Q: The target is a bacterial addiction module antidote protein of the HigA family: METRNNINPRPFQPVSPGCILKEELEARSLPISDFAHKIGLEEFELDKLLNGTLCLSPEIASSLERFLGIPASFWLSLQSAYEEDLDKSDNKGMVRNFLNFVAP

The starting antibody Fv, with heavy (HC) and light (LC) chains each numbered sequentially, is: VH: EVQLVQSGAEVKKPGSSVKVSCKASGGSISTYSISWVRQAPGQGLEWMGAIYPVADTINYAQKFQGRVTITADESTSTAYMELSSLRSEDTAVYYCARFDFPNYNFDYWGQGTLVTVSS VL: NFMLTQPHSVSESPGKTVTISCTRSSGNIRRNPVQWYQQRPGSAPTTVIYENNKRPSGVPDRFSGSIDSSSNSASLTISGLKTEDEADYYCQSYDSSTGLTVFGGGTKLTVL

Predicted complex (target, then binder):
Amino acid sequence: METRNNINPRPFQPVSPGCILKEELEARSLPISDFAHKIGLEEFELDKLLNGTLCLSPEIASSLERFLGIPASFWLSLQSAYEEDLDKSDNKGMVRNFLNFVAP
Amino acid sequence: EVQLVQSGAEVKKPGSSVKVSCKASGGSISTYSISWVRQAPGQGLEWMGAIYPVADTINYAQKFQGRVTITADESTSTAYMELSSLRSEDTAVYYCARFDFPNYNFDYWGQGTLVTVSS
Amino acid sequence: NFMLTQPHSVSESPGKTVTISCTRSSGNIRRNPVQWYQQRPGSAPTTVIYENNKRPSGVPDRFSGSIDSSSNSASLTISGLKTEDEADYYCQSYDSSTGLTVFGGGTKLTVL
């Protein structure tokens, strides 16, 4: 274990709705490319949603309810919480989410 | 408004190293990626690598792996690119550019730094 | 990894329309959005199109971008050509599988 001058908590990491969506798609074995098409997004747009850089709009939330059966209000609440958390982190958490998604 | 201001032109001998700086003003470097892109005389743009300061994540183009070092100092909002073992083929204008990853766009560029490698 | 290939040069008369192509060597052109940059001599590049077909504020609407899946290419179209459009143009994509940026080789536009 690495020794430090002081012990700091781990950096705050906002959880995007995209993180939850990615887990749900994996649990249902839904390929990202097929799902993007079903909800009317380009693949790169779904990537942006999954990595937390695309705002989960009411239209997207409605599509997610239609195809996954999870209420649109749930997704919109996650998005609002994410935006609040980003304000606290000065958007650094969004950059980390992006990096974790595109450069595993 | 964001501006990227680079260090001045340099003349270097083969075998030496150069370190170019890129200072961001009017915004934080810590929430964006900074890329280094070079352009040899009469040639196209060549991406060298990028740093995401908030996560200390660095990606290098394979061509430059082992010769380029990209760093950042968040306290001064300054990114650095150091290229070692210089050759005449490294003569180029070196740009820093901010990557706006939500839009996949290099939205701000530095003015460029001419590095001339000659004996 | 993929490469982006552009014609070396194109030319056209003022008032006419020119199209510059950007062909992706492997993988689907739609997988990673395409940007276009204009570079005038002695200047840094500036964005004219991002995310395939979007224009930054201040870029005239005579600049447009499109994608053709059948040829696996992107295109920059400049209508109503002006002498001020004479520049080098570069396409660019971000390779999401590697975290690397890819630039096309560049196209010199001459307005005669």

A: Every structure and binding outcome here is predicted, not measured.

Q: HC T57 in CDR-H2 only grazes target L99. Does HC T57->M strengthen the binder's hold on the target?

A: No, predicted binding stays roughly where it was, so threonine stays. Methionine merely brushes target L99 and A103, probably too lightly to matter, while HC F101 loses contact with target T53 and M94.

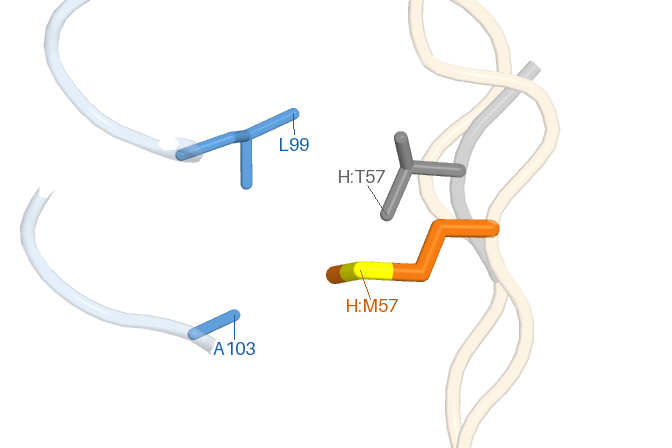
HC T57->M, with the old side chain gray, the new one orange, and target L99 and A103 blue. Only one of the repeated predictions is pictured each time, with dashes for its possible hydrogen bonds; the discussion ignores those that don't recur across predictions.

Q: LC R31 in CDR-L1 forms salt bridges with target E43 and D47. Does LC R31->L do anything to binding at all?

A: Yes, it is predicted to weaken it greatly. No reliable pose emerges, but the likely cause is that leucine cannot pair with those acidic residues.

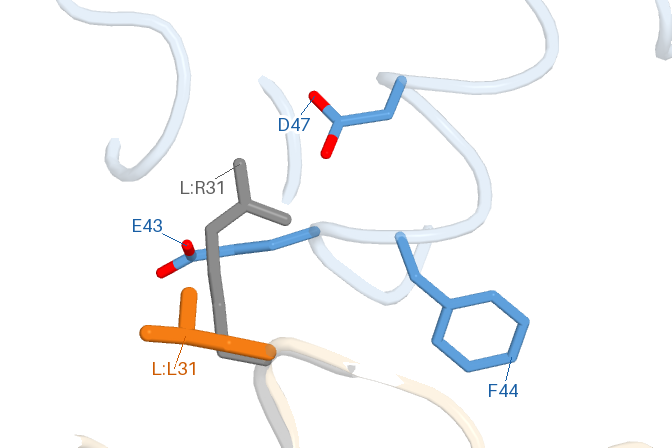
LC R31->L overlaid on the earlier pose, with target E43, F44 and D47.

Q: LC P33 in CDR-L1 rests against target F44. If I introduce LC P33->D, does binding go down?

A: Yes, predicted binding drops sharply. The variant cannot be placed with confidence, though a charged carboxylate is presumably a poor partner for that aromatic ring.

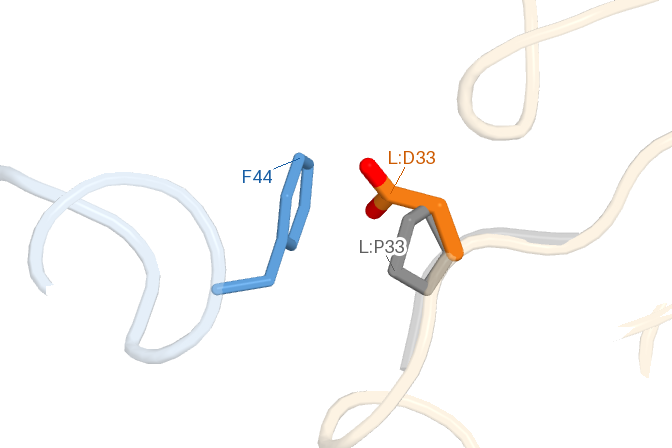
LC P33->D overlaid on the earlier pose, with target F44.

Q: HC Y104 in CDR-H3 lies against target K48. I'm thinking about HC Y104->G. Worth it?

A: Not for binding; little change is expected, and tyrosine stays. Glycine makes no lasting contact and LC Y94 loses target V102, but HC A55 now meets target L99, which may compensate. HC F101 also loses target M94.

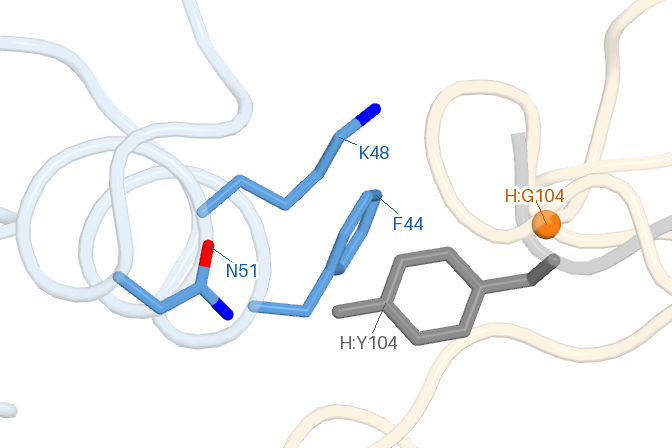
HC Y104->G, with target F44, K48 and N51.

Q: HC P102 in CDR-H3 has a backbone hydrogen bond to target K48, and LC R30 in CDR-L1 a salt bridge with target E42. Does HC P102->D + LC R30->K strengthen the hold?

A: No, computed binding gets weaker, with no dependable pose. Aspartate may suit the loop poorly, or lysine may replace arginine imperfectly, but neither mutation can be blamed alone.

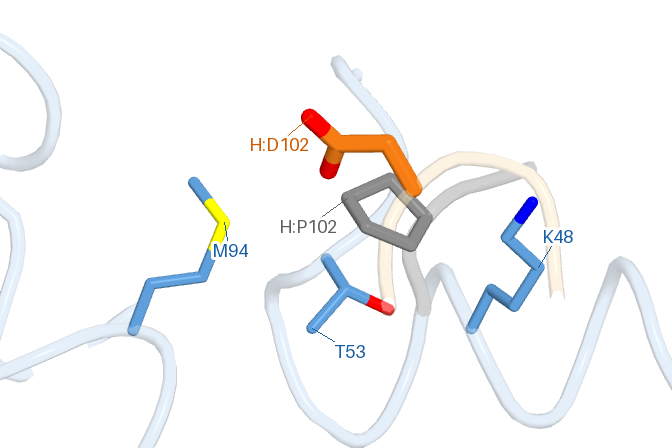
HC P102->D, with target K48, T53 and M94.

Q: HC F101 in CDR-H3 contacts target T53, M94, V95 and F98, next to HC P102 and its bond to target K48. Does HC F101->L + HC P102->F do anything to binding?

A: Yes, it strengthens predicted binding, and both mutations enter the working design. HC L101 retains target T53, V95 and F98, while HC F102 keeps the backbone bond and covers target T53 and M94. LC Y94 loses target V102. Together the new side chains probably fit this largely hydrophobic patch better.

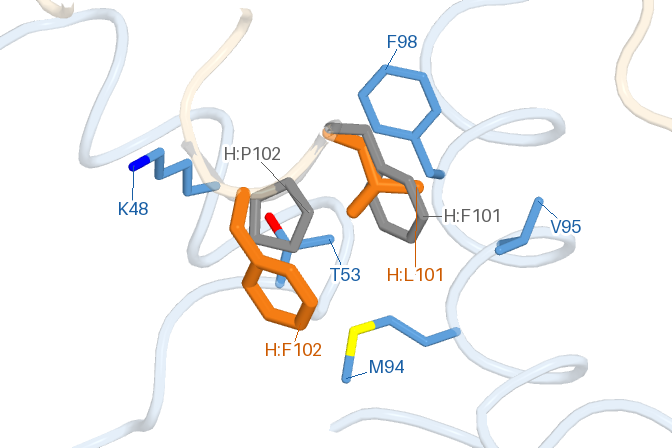
HC F101->L + HC P102->F, with target K48, T53, M94, V95 and F98.

Q: HC Y104 still leans on target K48. If I now introduce HC Y104->F, does binding go down?

A: Yes, it is predicted to drop. Phenylalanine keeps target K48 and adds target F98, so the contacts don't explain the loss. Tyrosine's hydroxyl may be useful in the altered loop.

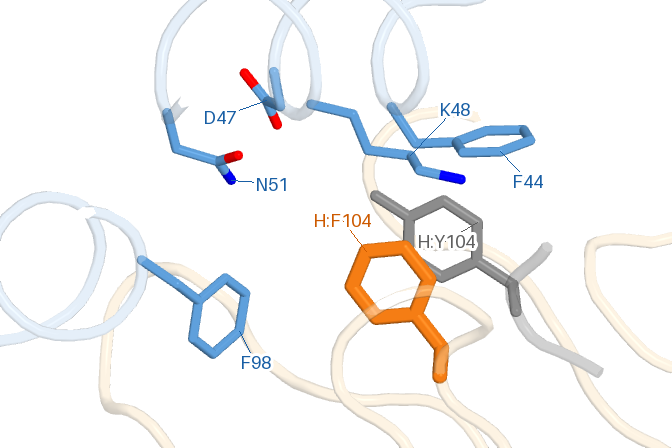
HC Y104->F, with target F44, D47, K48, N51 and F98.

Q: LC N28 in CDR-L1 just reaches target E43. Is LC N28->R worth it?

A: Probably, yes. A gain in binding is predicted, and the working design takes it. Arginine forms a salt bridge with target E43, its length and positive charge apparently suiting this acidic stretch.

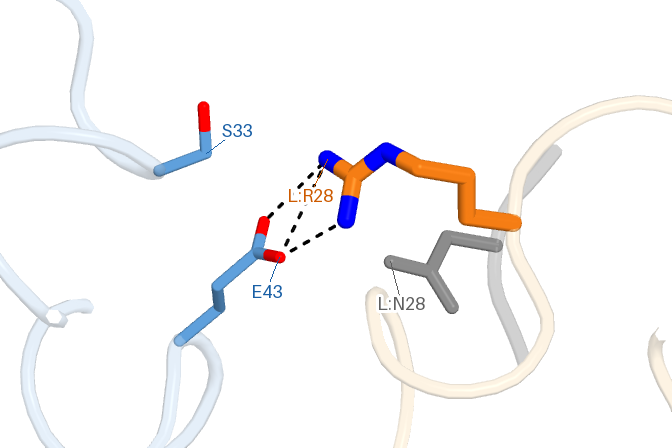
LC N28->R, with target S33 and E43.

Q: HC T31 in CDR-H1 sits against target V95, and HC Y104 against target K48. Does HC T31->N + HC Y104->G tighten the hold?

A: No, modelled binding gets weaker. Asparagine meets target N91 instead, glycine has no stable contact, and LC Y94 loses target F98. Reduced hydrophobic packing is a plausible cause. The glycine was neutral earlier, but in a different CDR-H3, so either mutation could be responsible.

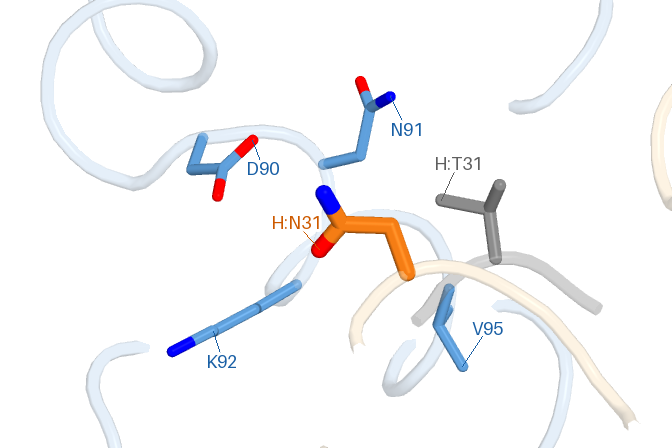
HC T31->N, with target D90, N91, K92 and V95.

Q: Given that HC Y104 lies along target K48, does HC Y104->E do anything to binding?

A: Yes, it weakens predicted binding severely. Glutamate only skims target K48, forming no salt bridge, and LC R31 loses its bridge to target E43. Nearby target D47 may make a negative charge unwelcome.

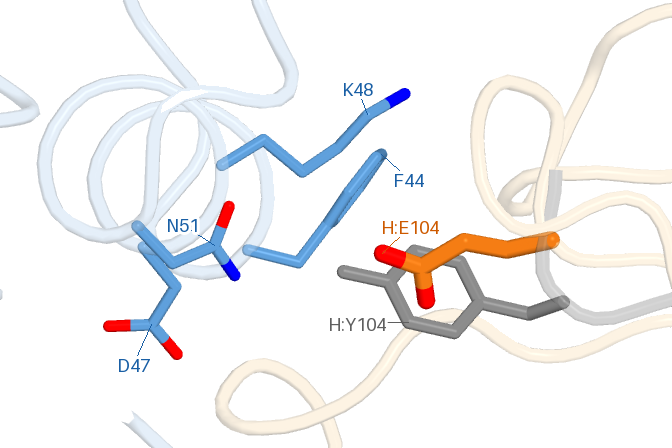
HC Y104->E, with target F44, D47, K48 and N51.

Q: HC F102 covers target T53 and M94 and has the backbone bond to target K48. If I introduce HC F102->A, does binding go down?

A: Yes, computed binding drops. Alanine preserves the hydrogen bond but loses the packing, which proline also lacked. That suggests the ring itself contributes, while the separate value of HC L101 remains unknown.

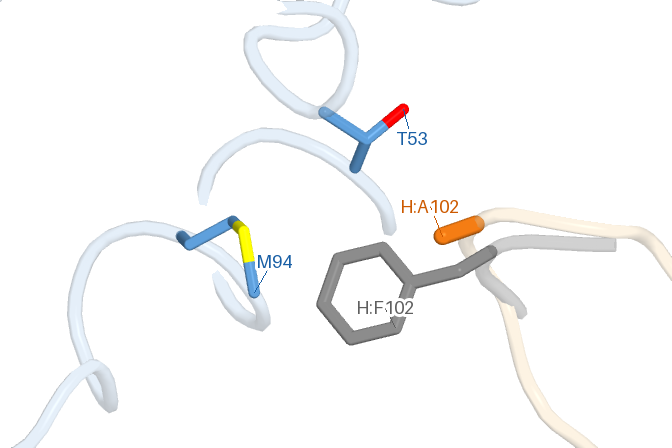
HC F102->A, with target T53 and M94.

Q: LC E51 in CDR-L2 touches target F44 and forms a salt bridge with target K48. I'm considering LC E51->W. Worth it?

A: Probably not; binding is predicted to fall steeply. The pose is uncertain, but tryptophan cannot make the salt bridge and may be too bulky beside target F44.

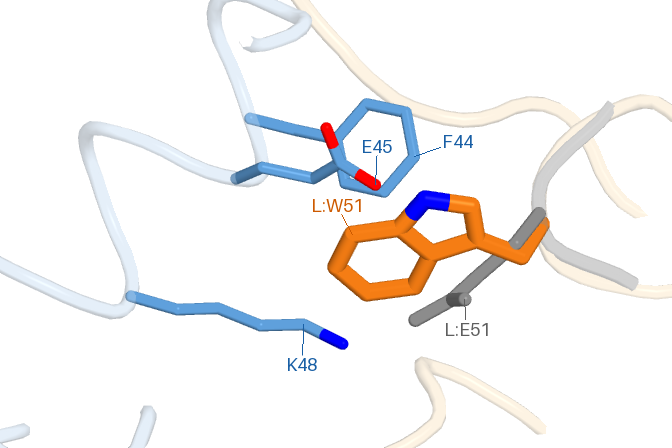
LC E51->W overlaid on the earlier pose, with target F44, E45 and K48.

Q: Back at LC P33, against target F44, does LC P33->L strengthen the hold?

A: No, predicted binding gets much weaker. Leucine still touches target F44 and HC Y104 gains target F98, but LC E51 loses target F44. Since aspartate also fares badly, proline's compact, rigid shape probably matters more than hydrophobicity alone.

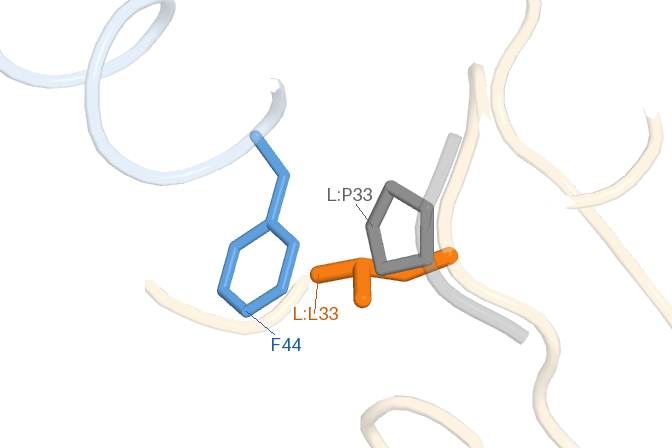
LC P33->L, with target F44.

Q: Does HC Y104->R, replacing the ring against target K48, do anything to binding?

A: Yes, it is expected to weaken it greatly. Arginine makes only glancing contact with target D47, K48, N51 and F98. Both charges fare worse here than phenylalanine, suggesting that this version of the loop prefers a neutral ring, especially tyrosine.

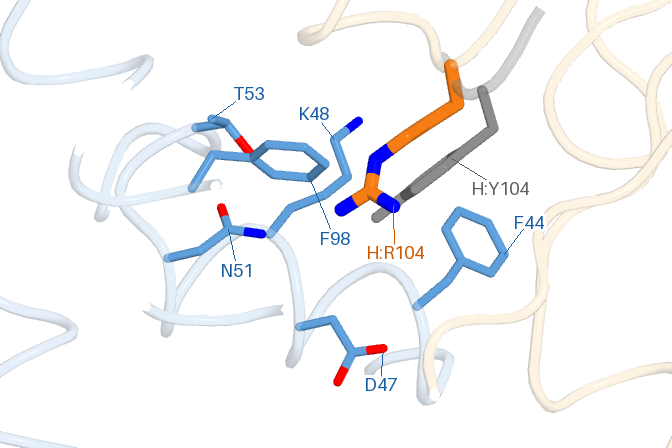
HC Y104->R, with target F44, D47, K48, N51, T53 and F98.

Q: HC S30 in CDR-H1 lightly brushes target V95. If I introduce HC S30->M, does binding go down?

A: No, it holds steady in the prediction, and serine stays. Methionine finds no consistent partner, and HC T57 loses its packing against target L99. The position seems peripheral.

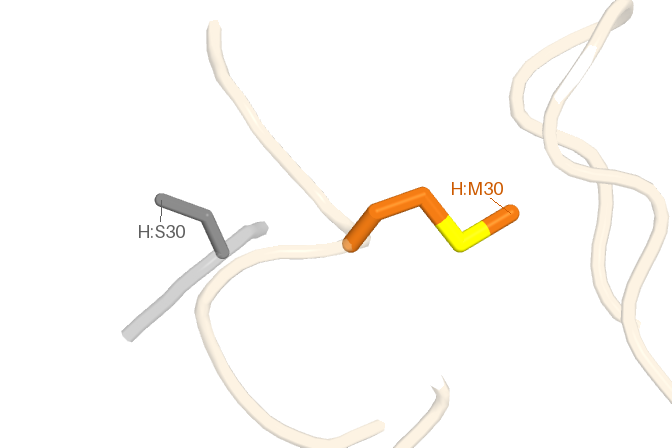
HC S30->M, with no target residue near enough to show.

Q: HC S33 in CDR-H1 has no persistent contact with the target. Is HC S33->G worth it?

A: Probably, yes. Binding is predicted to rise, and the mutation joins the working design. Glycine makes no lasting contact either, but HC F99 and HC Y104 now pack against target F98, which HC Y52 gives up. LC R31 also gains a hydrogen bond to the backbone of target P104. The effect looks indirect, perhaps from extra room or flexibility that lets neighboring loops settle.

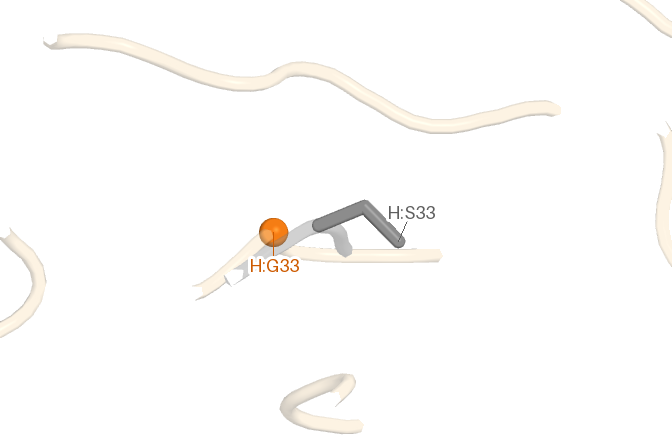
HC S33->G, with no target residue near enough to show.

Q: Which design comes out best overall?

A: The one carrying HC S33->G + HC F101->L + HC P102->F + LC N28->R. It has a confidently modelled interface and is predicted to bind far better than the start: VH: EVQLVQSGAEVKKPGSSVKVSCKASGGSISTYGISWVRQAPGQGLEWMGAIYPVADTINYAQKFQGRVTITADESTSTAYMELSSLRSEDTAVYYCARFDLFNYNFDYWGQGTLVTVSS VL: NFMLTQPHSVSESPGKTVTISCTRSSGRIRRNPVQWYQQRPGSAPTTVIYENNKRPSGVPDRFSGSIDSSSNSASLTISGLKTEDEADYYCQSYDSSTGLTVFGGGTKLTVL

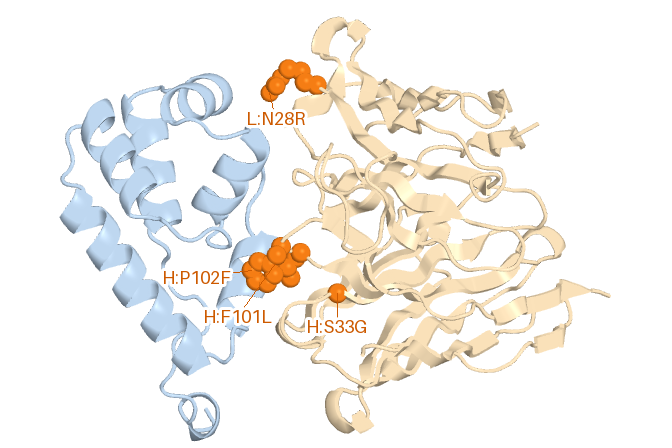
The final complex, with the target pale blue, the binder pale orange and the mutated side chains as orange spheres.

Q: So what does this target want from a binder?

A: On the light chain, the predictions favor complementary charges. LC R28, R30 and R31 pair with target E43, E42 and D47 respectively, and LC E51 pairs with target K48. Compact LC P33 belongs against target F44.

On the heavy chain, they favor hydrophobic and aromatic coverage. HC L101 meets target V95 and F98, HC F102 covers target T53 and M94 while keeping the backbone bond to target K48, and HC Y104 spans target K48 and F98. HC Y52, HC F99 and LC Y94 extend the packing around target V95, F98 and L99, and glycine at HC 33 appears to help indirectly.

The predictions disfavor trading LC R31 or LC E51 for hydrophobic residues, replacing LC P33, or shrinking HC F102. With this CDR-H3, they also favor keeping tyrosine at HC 104 and especially avoiding a charge there. Methionine at HC 30 or HC 57 brings no expected gain.